The target is the Stage 0 sporulation protein A homolog from Eubacteriales, possibly a single domain of it: MKIAICDDDKNELFRILSVLADYQTQRNIEFSYKPFDNSTELASNLLQEHYDIYLLDVVMPGLNGIELAKEIRSSDKAADIIFLTSSPEFAVESYTVKASNYLVKPV

The starting binder is a nanobody of 119 residues: QVQLQESGGGLVQAGGSLRLSCAASGISFSGNALAWYRQTPGKQRERIAIIYDNGDTEYVDSVKGRFTISRDDAKNTMYLQMNSLIPEDTAVYYCNLITIRNGEATQFWGRGTQVTVSS

Modelled complex:
């Protein structure tokens, strides 16, 4: 199982990474994860790699999380997309990209 | 070669205080997240405190108000101030660093320092 995490706030990226690392240890589960602090870099990476789960912030410079999710959906209808954001106003739009969940920080 | 080294552990009476330190070589703390974990025999390692590059901190409930994590990036050293210690705090304490480099997340660990709280 492969997880992509994208958030332009490096401290939030570290927070998510620390939660995943603890979960992996507590459950004794092997999964891989790749952090992206730039949404355009993740979008470019989709040409070469596929992820089972995408953890995305919504408000990011350049390509925002909803736009990034549309890019993901253009080639992958089955992947789980979960938004982690401080912005509740985009919850309706998350439905249009068939997000698995929309979580408003702090969670 | 990255090395993290804890110090400051030992035996202390309940109600007492200890200050743990973690020094690093081969990697800078600046720009990275740092944490303290602890482990008691027969249990999994538990994160008890984390400090981010911007100085924000988070604690598990069992140590809130008693423990304080801090960092001095100029000295490449992290600290854990442990006050009002209770026997349940007896554990091996580990220094942890999380870094993101070239799109990869990597963790580094110290070898641990024993803290023993006697009643």
């Amino acid at each position: 199982m492969k997880i992509a995490i994208c958030d332009d706030d490096k401290n939030e990226l570290f927070r998510i990474l620390s939660v995943l690392a603890d979960y992996q240890t507590q459950r004794n589960i092997e999964f891989s994860y790749k952090p992206f602090d730039n949404s355009t870099e993740l979008a470019s990476n989709l040409l070469q790699e596929h992820y089972d789960i995408y953890l995305l912030d919504v408000v990011m410079p350049g390509l925002n999380g909803i736009e990034l999710a549309k890019e993901i959906r253009s080639s992958d209808k089955a992947a789980d997309i979960i938004f982690l954001t401080s912005s509740p106003e985009f919850a309706v739009e998350s439905y249009t990209v068939k997000a698995s969940n929309y979580l408003v920080k702090p969670v | 070669q990255v090395q993290l080294q804890e110090s400051g552990g030992g035996l202390v009476q309940a109600g007492g205080s200890l200050r743990l330190s973690c020094a690093a070589s081969g990697i800078s703390f600046s720009g990275n997240a740092l944490a303290w974990y602890r482990q008691t025999p027969g249990k999994q390692r538990e994160r008890i405190a984390i400090i981010y590059d911007n100085g924000d901190t988070e604690y598990v409930d069992s140590v809130k108000g008693r423990f304080t994590i801090s960092r001095d990036d100029a000295k490449n050293t992290m600290y854990l101030q442990m006050n009002s210690l209770i026997p349940e705090d007896t554990a091996v304490y580990y220094c942890n660093l999380i870094t993101i480099r070239n799109g990869e997340a990597t963790q580094f660990w110290g070898r641990g320092t024993q803290v023993t709280v006697s009643s």

Residues are numbered sequentially along each chain, not by an antibody scheme. The site centers on a helical stretch of the target from Lys10 to Gln26, where hydrophobic Leu13, Phe14 and Leu17 lie among polar Asn11, Arg15, Ser18 and Asp22. Beside it runs a strand, Tyr33 to Phe36. The nanobody meets this surface with its three binding loops, CDR1 to CDR3, and part of its framework.

All structures and binding effects described here are computed, and none has been tested by experiment. Each variant is compared with the parent sequence, the best design up to that point.

## Glutamate 104 to leucine

Carrying the mutation of glutamate 104 to leucine, the binder is predicted to bind about as well as the parent sequence. In CDR3, Glu104 only grazes the target's Pro35, whereas leucine rests against its Lys34. Elsewhere, the binder's Gly31 and Asn54 lose hydrogen bonds and its Arg47 loses a salt bridge, which may offset the new packing. Glutamate stays.

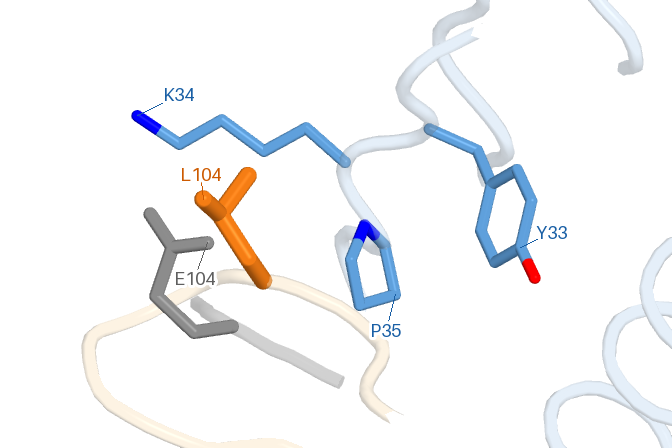
Glutamate 104 (gray) to leucine (orange), with target residues Tyr33, Lys34 and Pro35 in blue. Only one of the repeated predictions is pictured each time, with dashes for its possible hydrogen bonds; the text counts only contacts that most of the models share.

## Tyrosine 52 to glutamate

With tyrosine 52 changed to glutamate, the binder is expected to bind far less strongly. Tyr52, in CDR2, lies against the target's Asn11, Phe14 and Arg15. The variant cannot be placed reliably on the target, so its contacts are unknown. Glutamate could in principle pair with Arg15, but it probably cannot replace the fit of the tyrosine ring. The mutation is dropped.

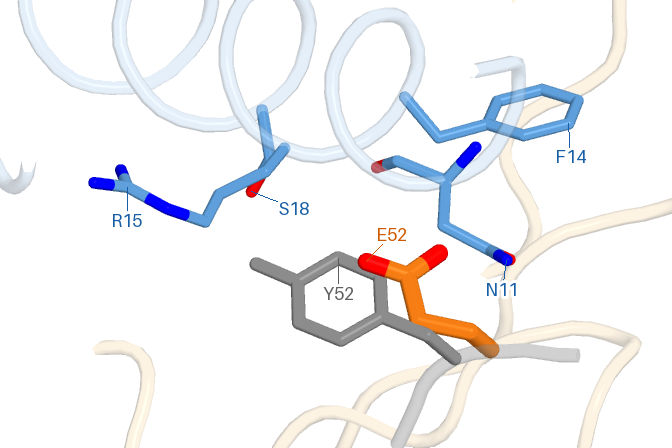
Tyrosine 52 to glutamate, with target Asn11, Phe14, Arg15 and Ser18.

## Tyrosine 52 to tryptophan

According to the model, mutating tyrosine 52 to tryptophan likely diminishes binding severely. Tryptophan is aromatic too, yet no dependable arrangement of the complex emerges. Its larger ring system may fit poorly where tyrosine meets the target helix. Tyrosine is retained.

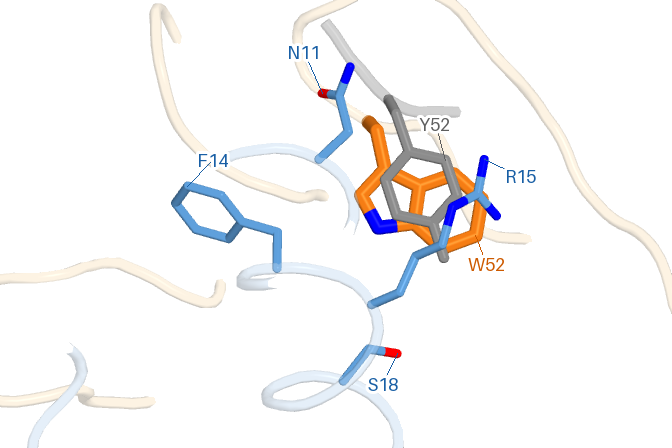
Tyrosine 52 to tryptophan, with target Asn11, Phe14, Arg15 and Ser18.

## Isoleucine 50 to leucine

Carrying isoleucine 50 to leucine, the binder is impaired in predicted binding. This CDR2 residue only brushes the target's Ser18, and the variant's placement is uncertain, so the contacts do not explain the loss. The parent sequence stands.

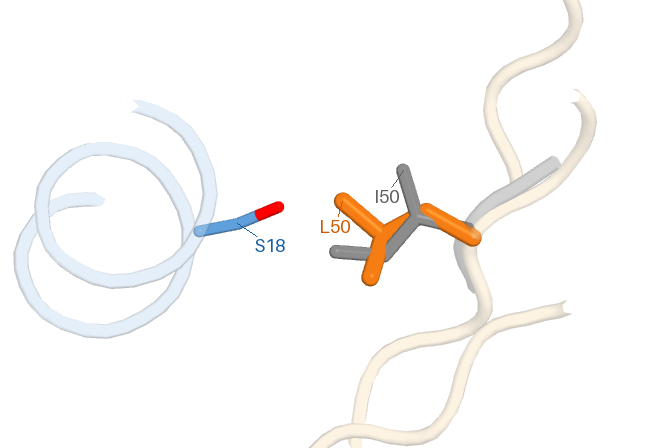
Isoleucine 50 to leucine, beside target Ser18.

## Tyrosine 52 to arginine

Bearing the tyrosine 52 to arginine mutation, the binder is predicted to hold the target far less strongly. There is no trustworthy structure to inspect, but a flexible, positive side chain is plausibly a poor substitute for a ring lying against the target's Phe14 and its likewise positive Arg15. Arginine is not adopted.

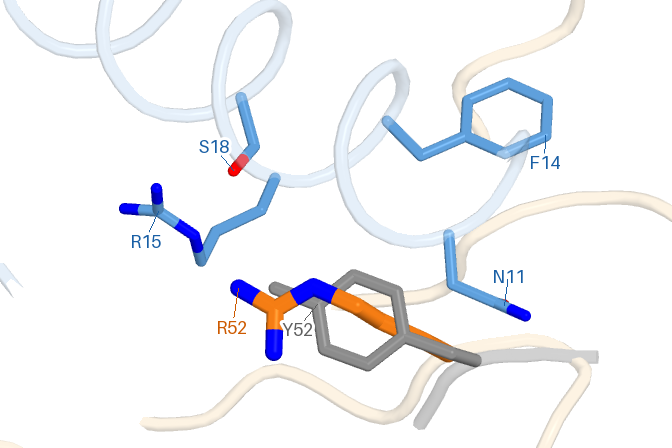
Tyrosine 52 to arginine, with target Asn11, Phe14, Arg15 and Ser18.

## Threonine 99 to leucine

The model suggests that threonine 99 to leucine likely diminishes binding. Thr99, in CDR3, has only marginal contact with the target's Phe14, and the variant's binding geometry is unresolved, leaving the cause unclear. Threonine remains.

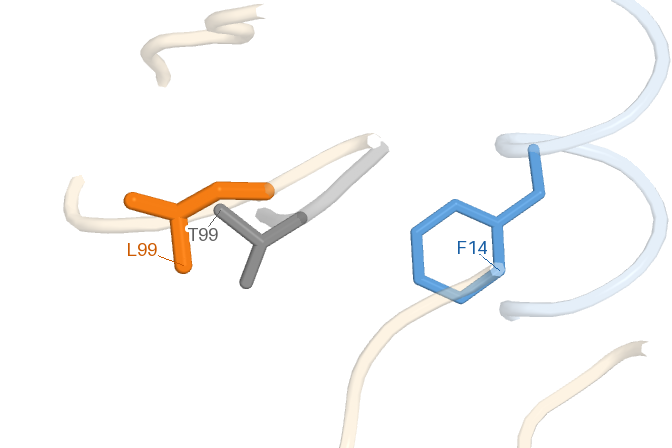
Threonine 99 to leucine, near target Phe14.

## Glutamine 107 to valine

With glutamine 107 mutated to valine, the binder is essentially unchanged in computed binding. Valine settles against the target's Ala21, which this CDR3 glutamine scarcely reaches. However, the binder's Tyr37 and Arg47 lose their polar links to target Asp22, and its Ala105 parts from target Tyr33. Gain and losses may cancel, and the parent sequence is kept.

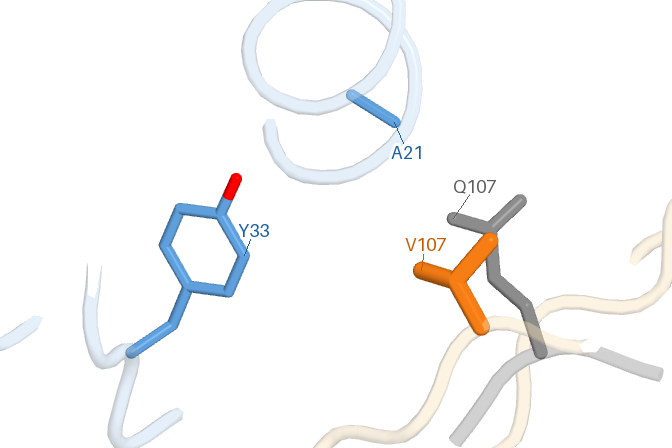
Glutamine 107 to valine, with target Ala21 and Tyr33.

## Isoleucine 100 to threonine

Bearing isoleucine 100 to threonine, the binder is expected to bind less strongly. Ile100, in CDR3, covers a hydrophobic patch formed by the target's Leu13, Phe14, Leu17 and Pro35. The new contacts cannot be read with confidence, but the smaller threonine probably covers less of the patch and brings a hydroxyl into nonpolar surroundings. Isoleucine stays.

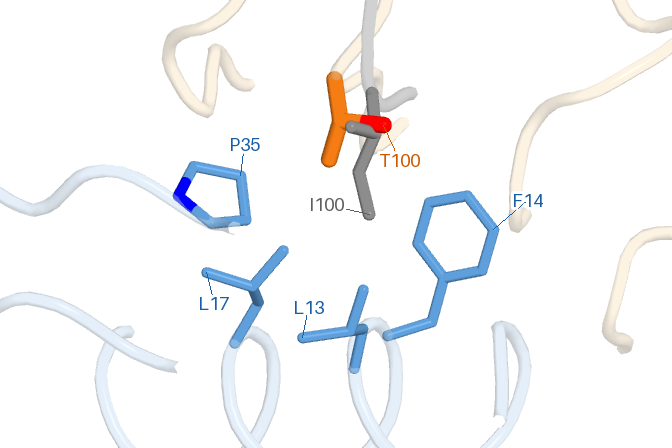
Isoleucine 100 to threonine, with target Leu13, Phe14, Leu17 and Pro35.

## Tyrosine 52 to threonine

In the model, tyrosine 52 to threonine likely weakens binding, though less drastically than the earlier replacements here. Again the complex is poorly defined. Threonine is presumably too short to span the target's Asn11, Phe14 and Arg15 as tyrosine does, and the variant is set aside.

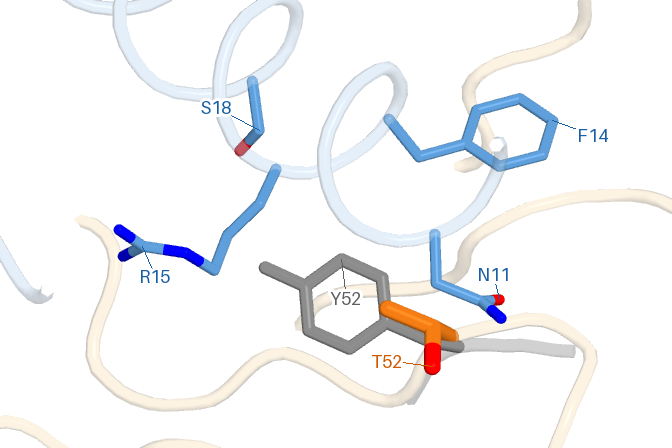
Tyrosine 52 to threonine, with target Asn11, Phe14, Arg15 and Ser18.

## Glutamine 107 to arginine

Carrying glutamine 107 to arginine, the binder is improved in predicted binding. Like valine, arginine makes firmer contact with the target's Ala21, but it also forms a salt bridge with the neighboring Asp22. The binder's Arg47 gives up its own bridge to that aspartate, and its Gly31 loses a backbone hydrogen bond to target Lys10. Since valine's packing brings no net benefit, arginine's charge and reach probably make the difference. This variant becomes the parent sequence.

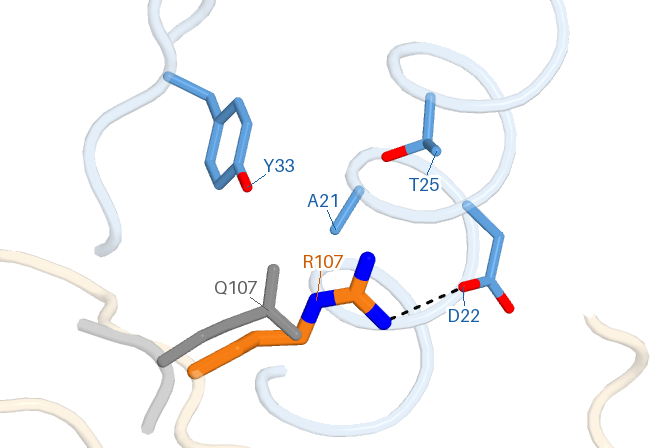
Glutamine 107 to arginine, with target Ala21, Asp22, Thr25 and Tyr33.

## Glycine 103 to asparagine

With glycine 103 changed to asparagine, the binder is predicted to bind more strongly than its new parent. Glycine, in CDR3, has no side chain and only skims the target's Lys34 and Pro35. Asparagine hydrogen bonds to the backbone of Pro35 and leans on target Phe36, which plausibly fastens the loop to the strand. The mutation is carried forward alongside Arg107.

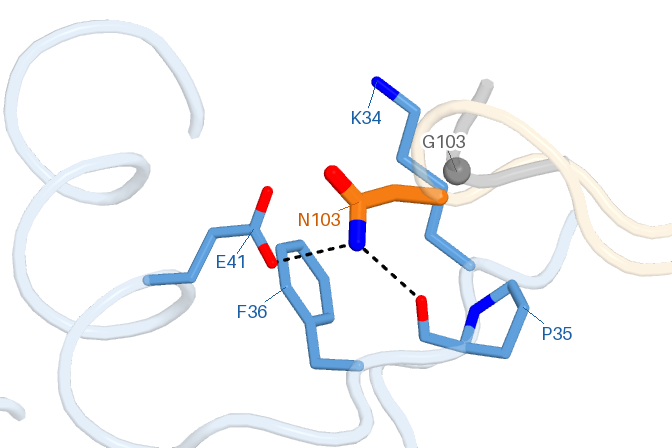
Glycine 103 to asparagine, with target Lys34, Pro35, Phe36 and Glu41.

## Isoleucine 98 to methionine

By the model's estimate, isoleucine 98 to methionine likely enhances binding. From CDR3, isoleucine contacts the target's Phe14 and Ser18, whereas methionine contacts Phe14 and Leu17. The longer, unbranched chain thus trades a polar neighbor for a hydrophobic one, which may suit it better. The binder's Ile100 also gains contact with target Lys10, while its Arg47 loses a hydrogen bond to Ser18 and its Ala105 leaves target Tyr33. Met98 joins the parent sequence.

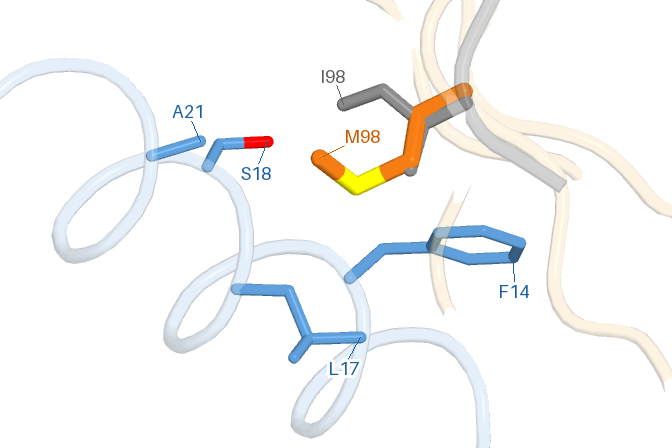
Isoleucine 98 to methionine, with target Phe14, Leu17, Ser18 and Ala21.

## Tyrosine 52 to tryptophan, revisited

Carrying tyrosine 52 to tryptophan, the binder is impaired in modeled binding relative to the current parent sequence. This time the contacts can be read: tryptophan keeps tyrosine's packing partners and adds a hydrogen bond to the backbone of target Asn11. But the binder's Asp53 and Asn54 lose their hold on Asn11, and its Ile100 separates from target Lys10. The bulkier ring seems to gain a bond at the expense of other contacts. Tyrosine is kept.

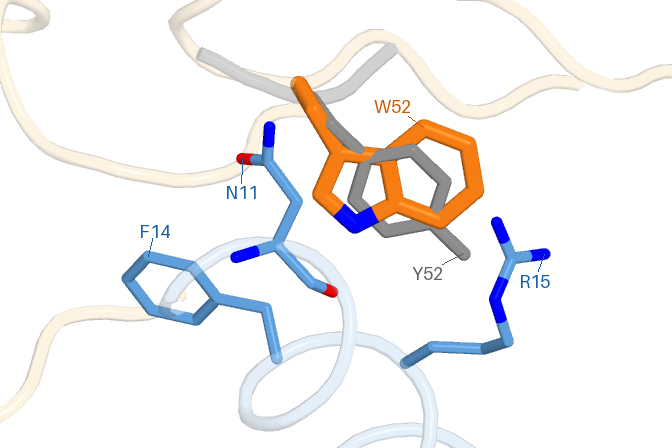
Tyrosine 52 to tryptophan, with target Asn11, Phe14 and Arg15.

## Glutamate 104 to histidine

Bearing glutamate 104 to histidine, the binder is expected to bind with about the same strength. Either side chain merely grazes the target's Pro35, which, together with the leucine result, suggests a tolerant position at the edge of the interface. Histidine is not carried forward.

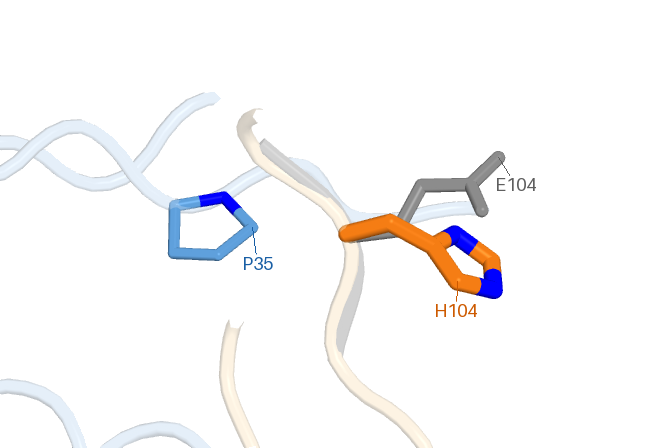
Glutamate 104 to histidine, beside target Pro35.

## Phenylalanine 29 to valine

From what the model says, phenylalanine 29 to valine likely has little effect on binding. Neither residue makes lasting contact with the target from this CDR1 position, a reminder that being in a binding loop does not put a residue in the interface. The parent sequence stands.

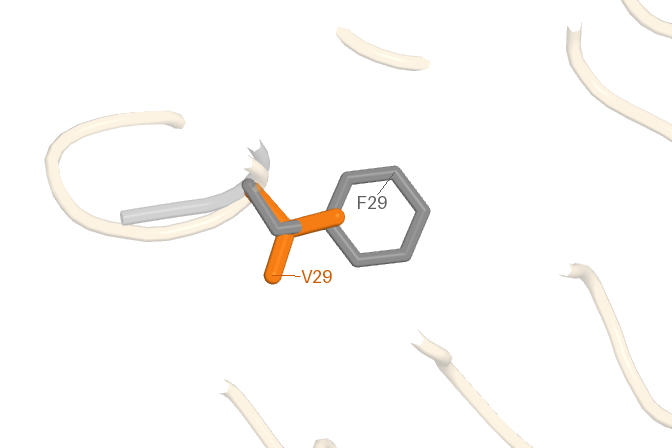
Phenylalanine 29 to valine, with no target residue near enough to draw.

## Alanine 105 to isoleucine

With alanine 105 mutated to isoleucine, the binder is impaired in predicted binding. Both side chains sit against the target's Leu17 from CDR3, and the binder's Arg47 and Met98 even gain contacts with target Ser18. The contacts therefore do not account for the result, though the added bulk may strain the loop. Alanine remains.

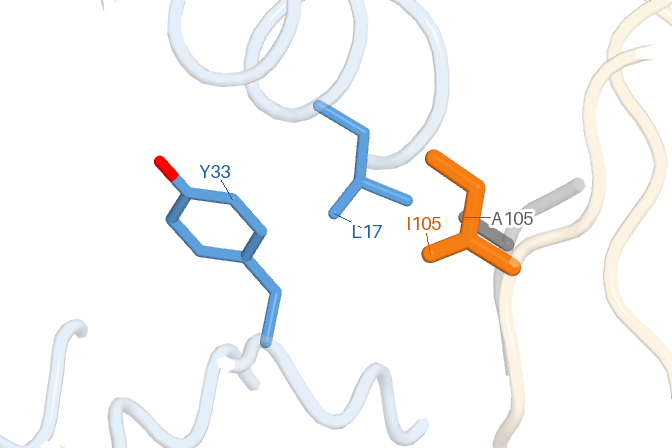
Alanine 105 to isoleucine, with target Leu17 and Tyr33.

## The final design

The best design combines isoleucine 98 to methionine, glycine 103 to asparagine and glutamine 107 to arginine. It is predicted to bind far better than the starting nanobody, and its interface is modeled with confidence.

Its sequence is: QVQLQESGGGLVQAGGSLRLSCAASGISFSGNALAWYRQTPGKQRERIAIIYDNGDTEYVDSVKGRFTISRDDAKNTMYLQMNSLIPEDTAVYYCNLMTIRNNEATRFWGRGTQVTVSS

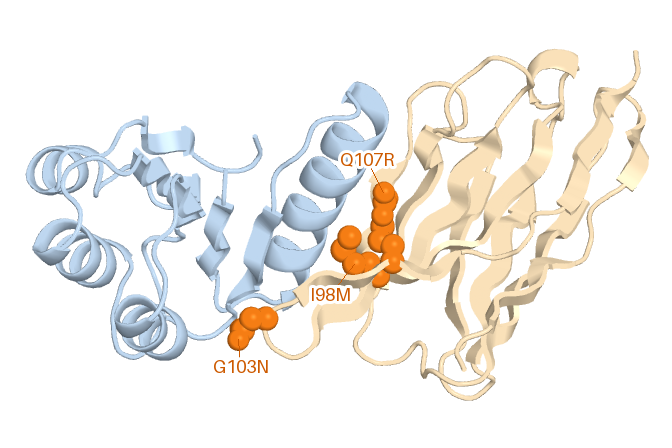
The final complex, with the target in pale blue, the binder in pale orange and the mutated side chains as orange spheres.

## What this target wants

The predictions favor hydrophobic coverage of the target's Phe14 and Leu17, supplied by a flexible methionine at binder position 98 and an isoleucine at 100. The binder's Ala33 adds contact with Phe14, and its Ala105 with Leu17. At position 52, tyrosine is preferred to every alternative tried, apparently because its ring fits against the target's Asn11, Phe14 and Arg15 while leaving the adjacent binder residues in contact with Asn11.

Around this core, the predictions favor polar side chains that reach a specific partner. The binder's Asn103 hydrogen bonds to the backbone of the target strand. Its long, positive Arg107 pairs with target Asp22 and, in the final model, hydrogen bonds to target Thr25. In that model, framework Tyr37 and Arg47 also engage Asp22, and framework Gln44 bonds to the backbone of target Gln26.

The changes to avoid, on these predictions, are charged, smaller or larger replacements for the binder's Tyr52, a small polar residue at 100, added bulk at 105, and leucine at 50 or 99. The mutations tried at 29 and 104 make little difference. A new contact does not by itself improve predicted binding, so each should be weighed against what the rest of the interface gives up.